The target was a putative enzyme from Actinomycetes related to lactoylglutathione lyase, possibly just one domain of it. The binder was a 115-residue nanobody, and its site was a largely acidic patch spanning a helix, strands and the adjoining loops. Nothing here was measured: the structures came from modelling, and the effects on binding were predicted from those models.

Target sequence: MSRADSGTGGVQREVREGIVPKVTNLVIDCADLEVMAAFWGGLLGMKATDVSEDWLDLEPLGGNGPCLSFQRVPEGKTKKNRIHLDLGVPDVEAAGKRAESLGATPASPPMGDPSAPFRVWRDPEGNEFCLCTQT

Starting nanobody: QVQLQESGGGLVQAGGSLRLSCAASGSISVNNTTTWYRQAPGKQREWVATMFSRGLTLYASSVEGRFTLSRDNAKNTVYLQMNSLKPEDTAVYYCNLREGRRDYWGQGTQVTVSS

A model of the two together, with the target as the first chain:
């Protein structure tokens, strides 16, 4: 039979907002807030909006999205990240040179379609991220 | 024993300038992360500016371009130069110094900007 009728206007926004959590922060654990703020702030063109003892926020992604944030922790990174950021750029090679000048190191050769490649990089604390061709 | 001492606050007309000092005593070194916060009456404390140990300085958007951090290691003091002051800058200013996992706080210094 046909799909269920949505005649009540669907789920009220208040009910969904009360049950469905909102992503407020993407948090990167780190050893050094200064190094990470310099790198990610420089790479993304983002300023700090709050700094406290073991915490630093950058500007919200996309203006209204979650903050990119850093939390200083005692433990180090021991394995490859299971979450990473994909960063869209028009020119992966040029963006890579800029990322390298800010402190990134390459983690892979260029890969994928040669006309629209991507490349894996590491931030100064070894977290993987990708520079990806964006059209 | 006073661990951090703020000074340099006072009353100033809008458009004026003040320089706040955060002087550390004992074995505490300002060659660490120093942060200024401010709190106006009835409001929550807000972040103003941070100087990291290697010299990176960060400013809240409300003060960027008007306030400047500097450090004098010989005097064990961090300064907050506040130019083009506005009535909205009226607050008690607090200095925080982070050494490893320890936080040190001053008592605060009052800044009052009259129109």

Numbering runs straight along each chain and follows no antibody scheme. In the starting model, the nanobody's CDR2 lay against the target's helix around Glu34, and its CDR3 faced the target's Glu53, Asp54 and Arg72. In the binder's framework, Trp47 rested on the target from Ala48 to Val51, Tyr37 hydrogen-bonded to the backbone of Val51, and Glu64 paired with Lys47. Each mutant was compared with the parent sequence, meaning the best design up to that point.

The first mutant combined T35S in CDR1 with S53R and G55L in CDR2. Thr35 had only grazed the target's Val51, Ser53 had brushed its Glu34, and Gly55 had made a backbone hydrogen bond to that glutamate. This mutant was predicted to bind far more weakly, with no reliable docking arrangement. Leucine may have strained a turn that needed glycine's flexibility, but the three mutations could not be judged separately.

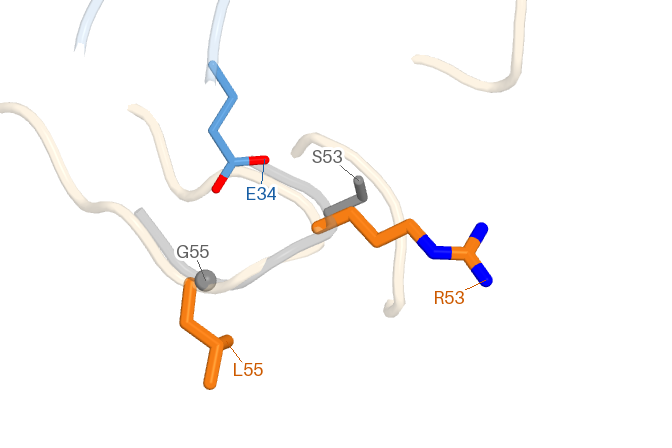
G55L and S53R near the target's Glu34, with old side chains in gray, new ones in orange and target residues in blue. Only one of the repeated predictions is pictured each time, with dashes for its possible hydrogen bonds; the text goes by what most predictions agree on, which may be fewer bonds.

R98K changed a CDR3 arginine that lay against the target's Glu53 and formed a salt bridge with Asp54, while sitting near the similarly charged Arg72. The modelled interface deteriorated. Lysine kept the Glu53 contact and avoided Arg72, but lost the salt bridge. In these surroundings, the shorter side chain apparently did not settle within reach of Asp54.

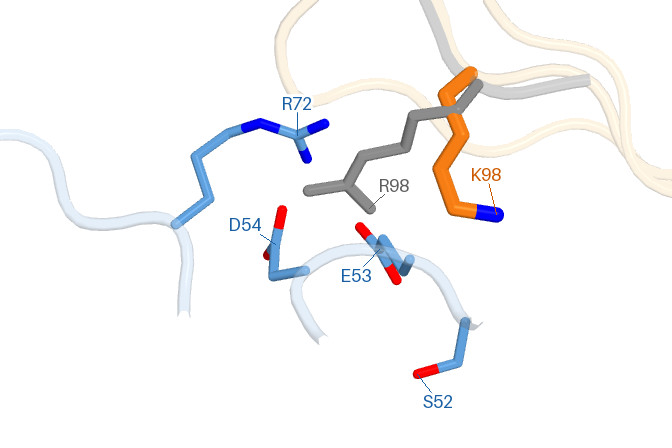
R98K beside the target's Ser52, Glu53, Asp54 and Arg72.

Next came R54N, L56Y and Y59V, all in CDR2. Arg54 had formed salt bridges with the target's Asp32 and Glu34. Both it and the binder's Leu56 had pressed against Glu34 and held it through backbone hydrogen bonds, while Tyr59 had skimmed Ala48. The set was expected to hurt badly, and the complex could not be modelled with confidence. Losing a positive charge beside an acidic patch was one plausible cause, though the other mutations could have contributed.

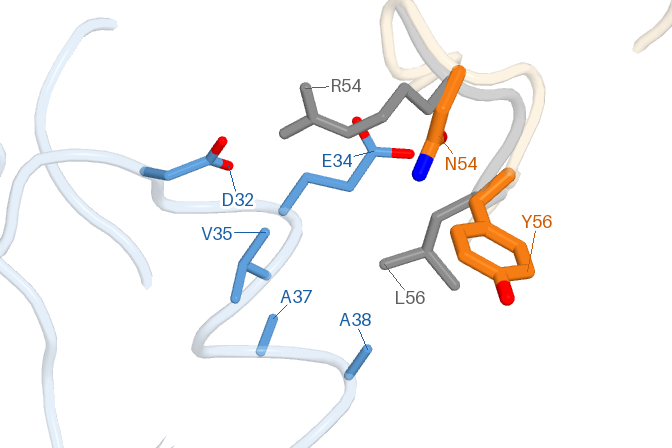
L56Y and R54N, overlaid on the parent's pose, with the target's Asp32, Glu34, Val35, Ala37 and Ala38.

D103N replaced a CDR3 aspartate that touched the target's Glu53, placing negative charges side by side. Tighter binding was predicted, and this mutant became the parent sequence. Asparagine is about the same size and kept the contact, so the gain probably came from removing the repulsion.

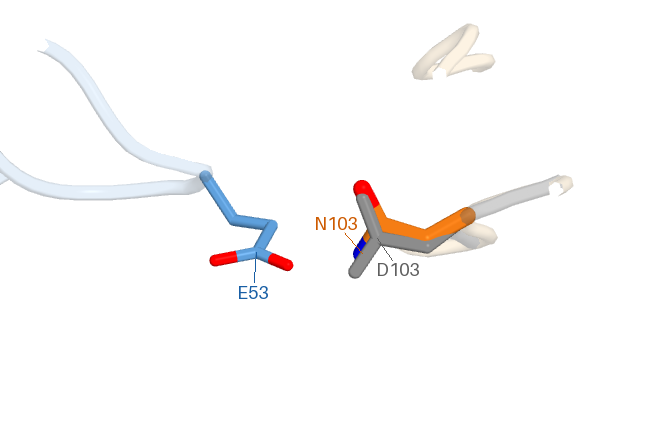
D103N next to the target's Glu53.

F52Y, S53R and L56F were then tried together in CDR2. Phe52 had nestled against the target's Leu33, Glu34 and Leu56, while the binder's Ser53 lightly touched Glu34 and its own Leu56 packed and hydrogen-bonded there. Predicted binding fell sharply, and no dependable pose emerged. All three replacements added bulk, so crowding against the helix was a reasonable guess, although no single mutation could be blamed.

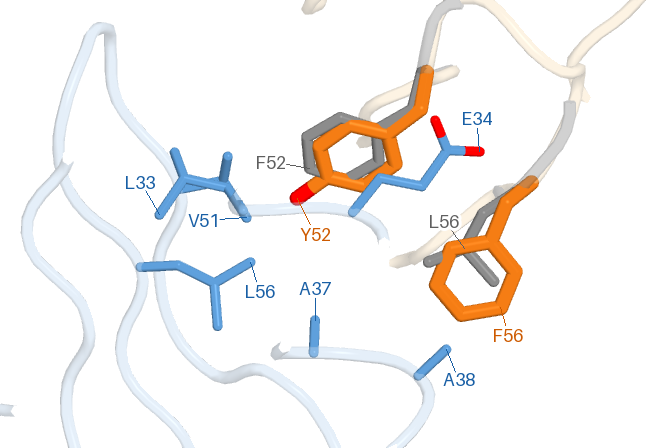
F52Y and L56F, superimposed on the parent's pose, among the target's Leu33, Glu34, Ala37, Ala38, Val51 and Leu56.

T35A trimmed the CDR1 threonine that just reached the target's Val51. The modelled interface deteriorated severely. Alanine made no lasting contact, and the binder's Trp47 lost its hold on the target's Ala48. Thr35's faint contact hardly explained so large an effect, so it may have been supporting neighbouring binder residues.

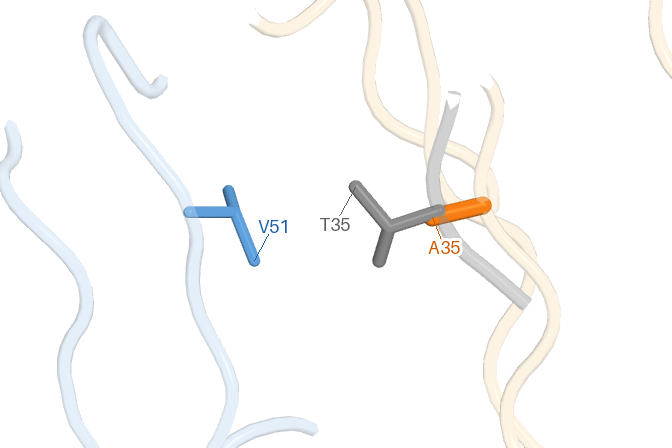
T35A near the target's Val51.

R101D reversed the charge of a CDR3 residue that had no consistent contact with the target. The mutation was expected to help, and it joined D103N in the parent sequence. The new aspartate formed a salt bridge with the target's Arg72. Although the site was mostly acidic, this part of the loop faced a positive charge, which likely made an acid the better match.

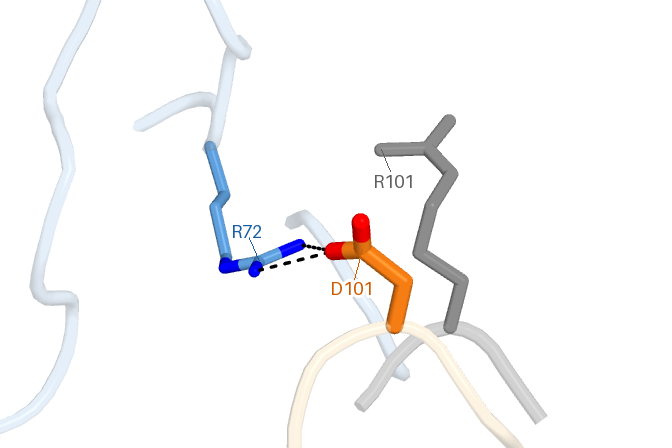
R101D with the target's Arg72.

T35V returned to the threonine at the edge of the target's Val51, swapping its hydroxyl for a methyl group. The mutant was predicted to bind much more weakly and had no convincing placement on the target. Because valine nearly matches threonine in shape, this suggested a role for the hydroxyl, perhaps within the nanobody itself. The target contacts offered no explanation.

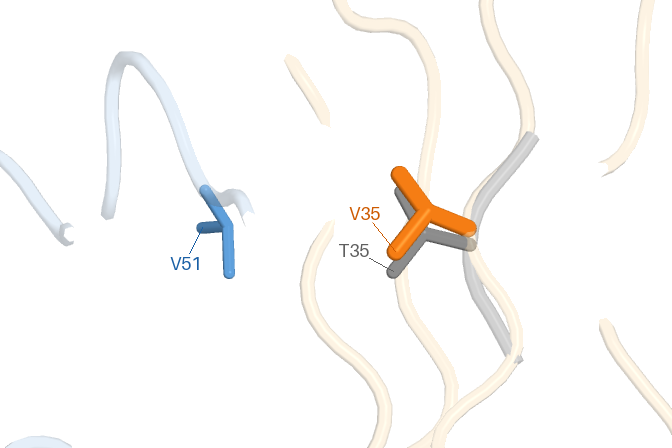
T35V beside the target's Val51.

T57E put a negative charge on a CDR2 position with no regular partner on the target. Predicted binding was essentially unchanged, and the parent sequence was kept. Glutamate found no partner either, presumably because this side chain pointed away from the interface.

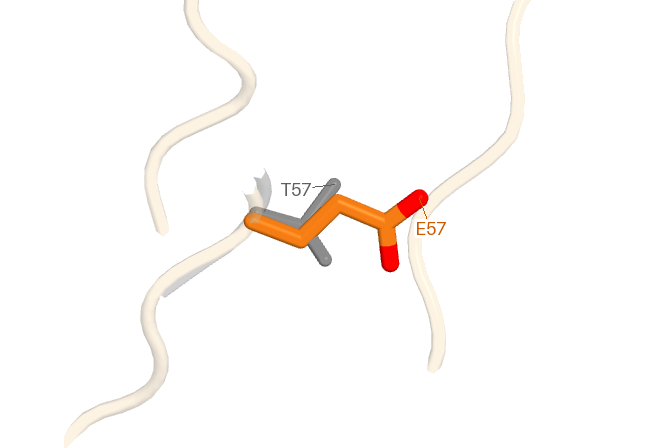
T57E, with no target residue close enough to draw.

F52L removed the CDR2 aromatic ring that sat against the target's Leu33, Glu34 and Leu56. It was expected to hurt a great deal, and the model gave no trustworthy complex. Leucine is also hydrophobic, so the spot seemed to need the size and flat shape of phenylalanine as well.

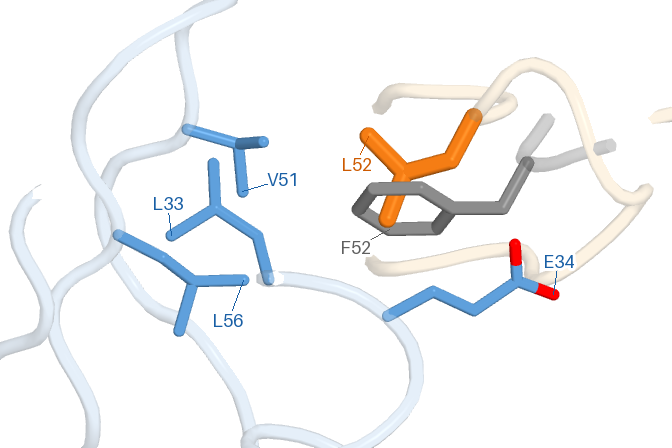
F52L among the target's Leu33, Glu34, Val51 and Leu56.

F52R replaced the same ring, and its packing on those target residues, with a long, positive side chain. Far weaker binding was predicted, again without a well-defined pose. Despite the nearby acids, arginine probably could not reproduce the ring's fit and would have put a charge against the target's leucines.

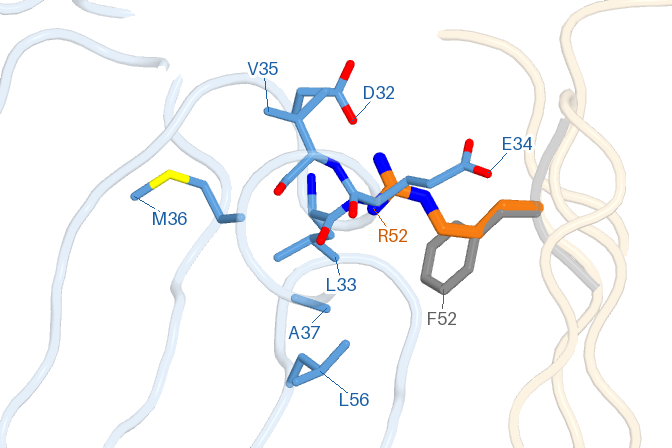
R52 from the F52R mutant, laid over the parent's pose, with the target's Asp32 through Ala37 and Leu56.

I28V shortened a CDR1 side chain that made no persistent contact with the target. The modelled interface stayed about the same, so the mutation was not carried forward. Valine also stayed clear of the target, as might be expected for a conservative swap outside the site.

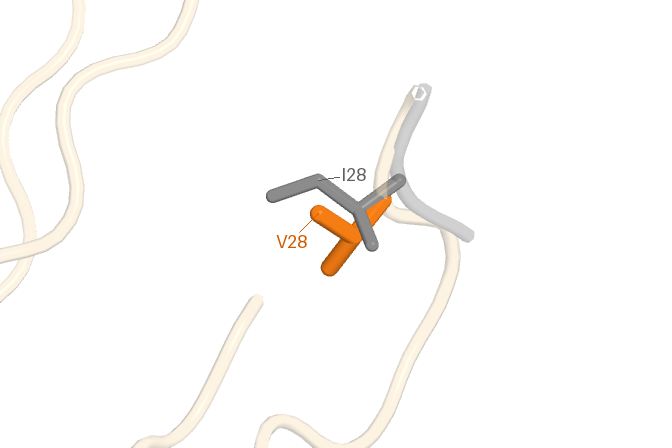
I28V, with no target residue within drawing range.

L56Y was then tested alone, replacing the binder leucine that leaned on the target's Glu34 and bonded to it through the backbone. The modelled interface became much worse. Tyrosine kept those interactions and also reached the target's Ala37 and Ala38. However, the binder's Gly55 lost its hydrogen bond to Glu34, and Phe52 lost contact with the target's Leu56. The larger ring seemed to gain its own contacts by displacing the rest of the loop.

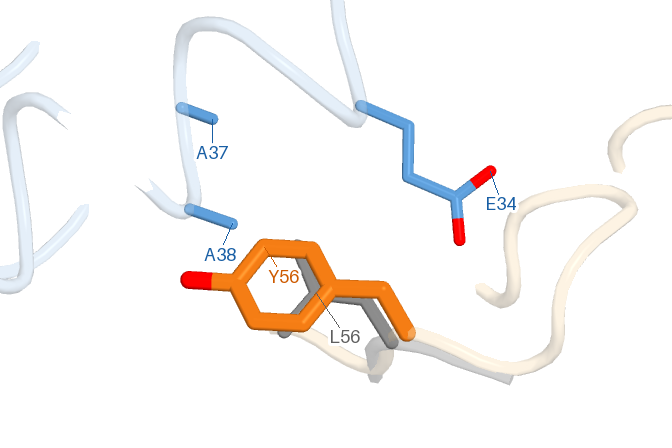
L56Y against the target's Glu34, Ala37 and Ala38.

Another mutant combined R98K, E99Q and N103G in CDR3. In the current parent, Arg98 hydrogen-bonded to the backbone of the target's Glu53, paired with Asp54 and pressed against Arg72. Glu99 had no stable contact, and Asn103 rested on Glu53. The combination was predicted to bind more tightly and became the parent sequence.

Lys98 now formed salt bridges with Glu53 and Asp54, though it remained near Arg72, and Gln99 stayed off the target. Gly103 only brushed Glu53, while the binder's Asn96 gained packing and a hydrogen bond there. Glycine may have made room for this rearrangement, but no mutation could be credited alone. Since R98K had been unfavorable earlier, lysine's value apparently depended on its neighbours.

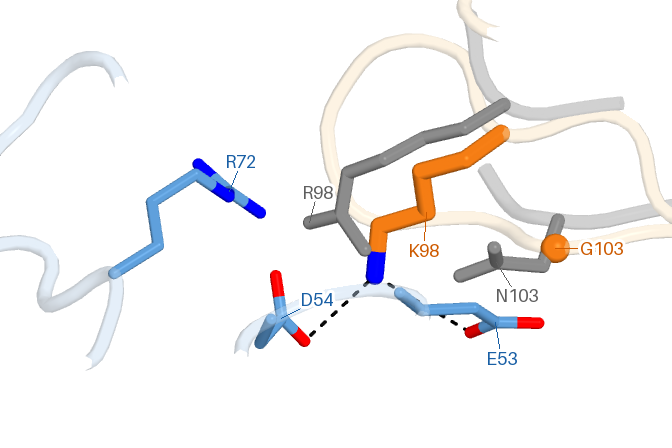
R98K and N103G with the target's Glu53, Asp54 and Arg72.

T50S removed a methyl group from the CDR2 threonine that packed against the target's Val51. This was expected to hurt, and the parent sequence stayed. Serine scarcely reached Val51, the binder's Phe52 lost the target's Leu56, and Asp101 lost its salt bridge with Arg72. The methyl group probably helped seat the whole nanobody.

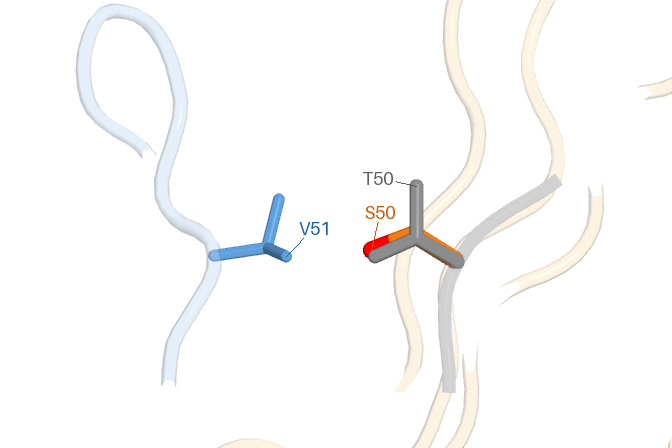
T50S next to the target's Val51.

The best design overall carried R98K, E99Q, R101D and N103G, with glycine having superseded the earlier asparagine. It had a confidently modelled interface and was predicted to bind far more tightly than the starting nanobody.

Final sequence: QVQLQESGGGLVQAGGSLRLSCAASGSISVNNTTTWYRQAPGKQREWVATMFSRGLTLYASSVEGRFTLSRDNAKNTVYLQMNSLKPEDTAVYYCNLKQGDRGYWGQGTQVTVSS

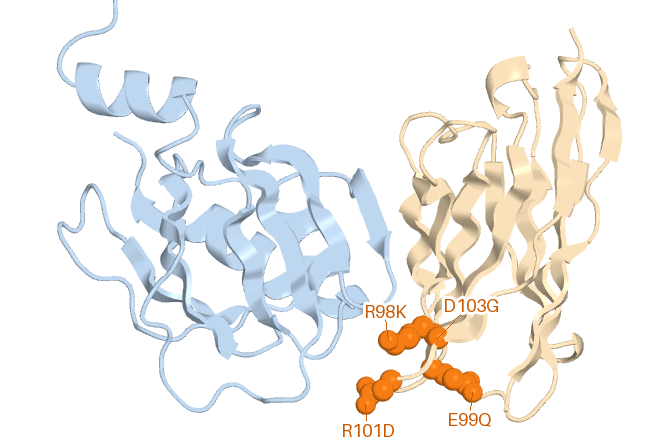
The whole final complex, with the target in pale blue, the binder in pale orange and side chains that differ from the start as orange spheres.

The predictions favored keeping the binder's CDR2 intact: phenylalanine at 52 against the target's leucines, threonine at 50 on Val51, and residues 53 to 56 hydrogen-bonding to Glu34 through the backbone. Arg54 complemented the target's Asp32 and Glu34, although it was never changed alone. The binder's Tyr37, Trp47, Leu58 and Glu64 supplied further, untested contacts. Threonine was favored at 35 despite its slight contact, while positions 28 and 57 tolerated the swaps tried.

In CDR3, the predictions favored matching charges locally. That meant a positive residue at 98 able to reach the target's Asp54, an acid at 101 facing Arg72, and a neutral residue at 103, with Asn96 hydrogen-bonding to Glu53. The changes to avoid were a negative charge beside the target's Glu53, a bulky aromatic at binder position 56, loss of the ring at 52, and trimming the threonines at 35 or 50.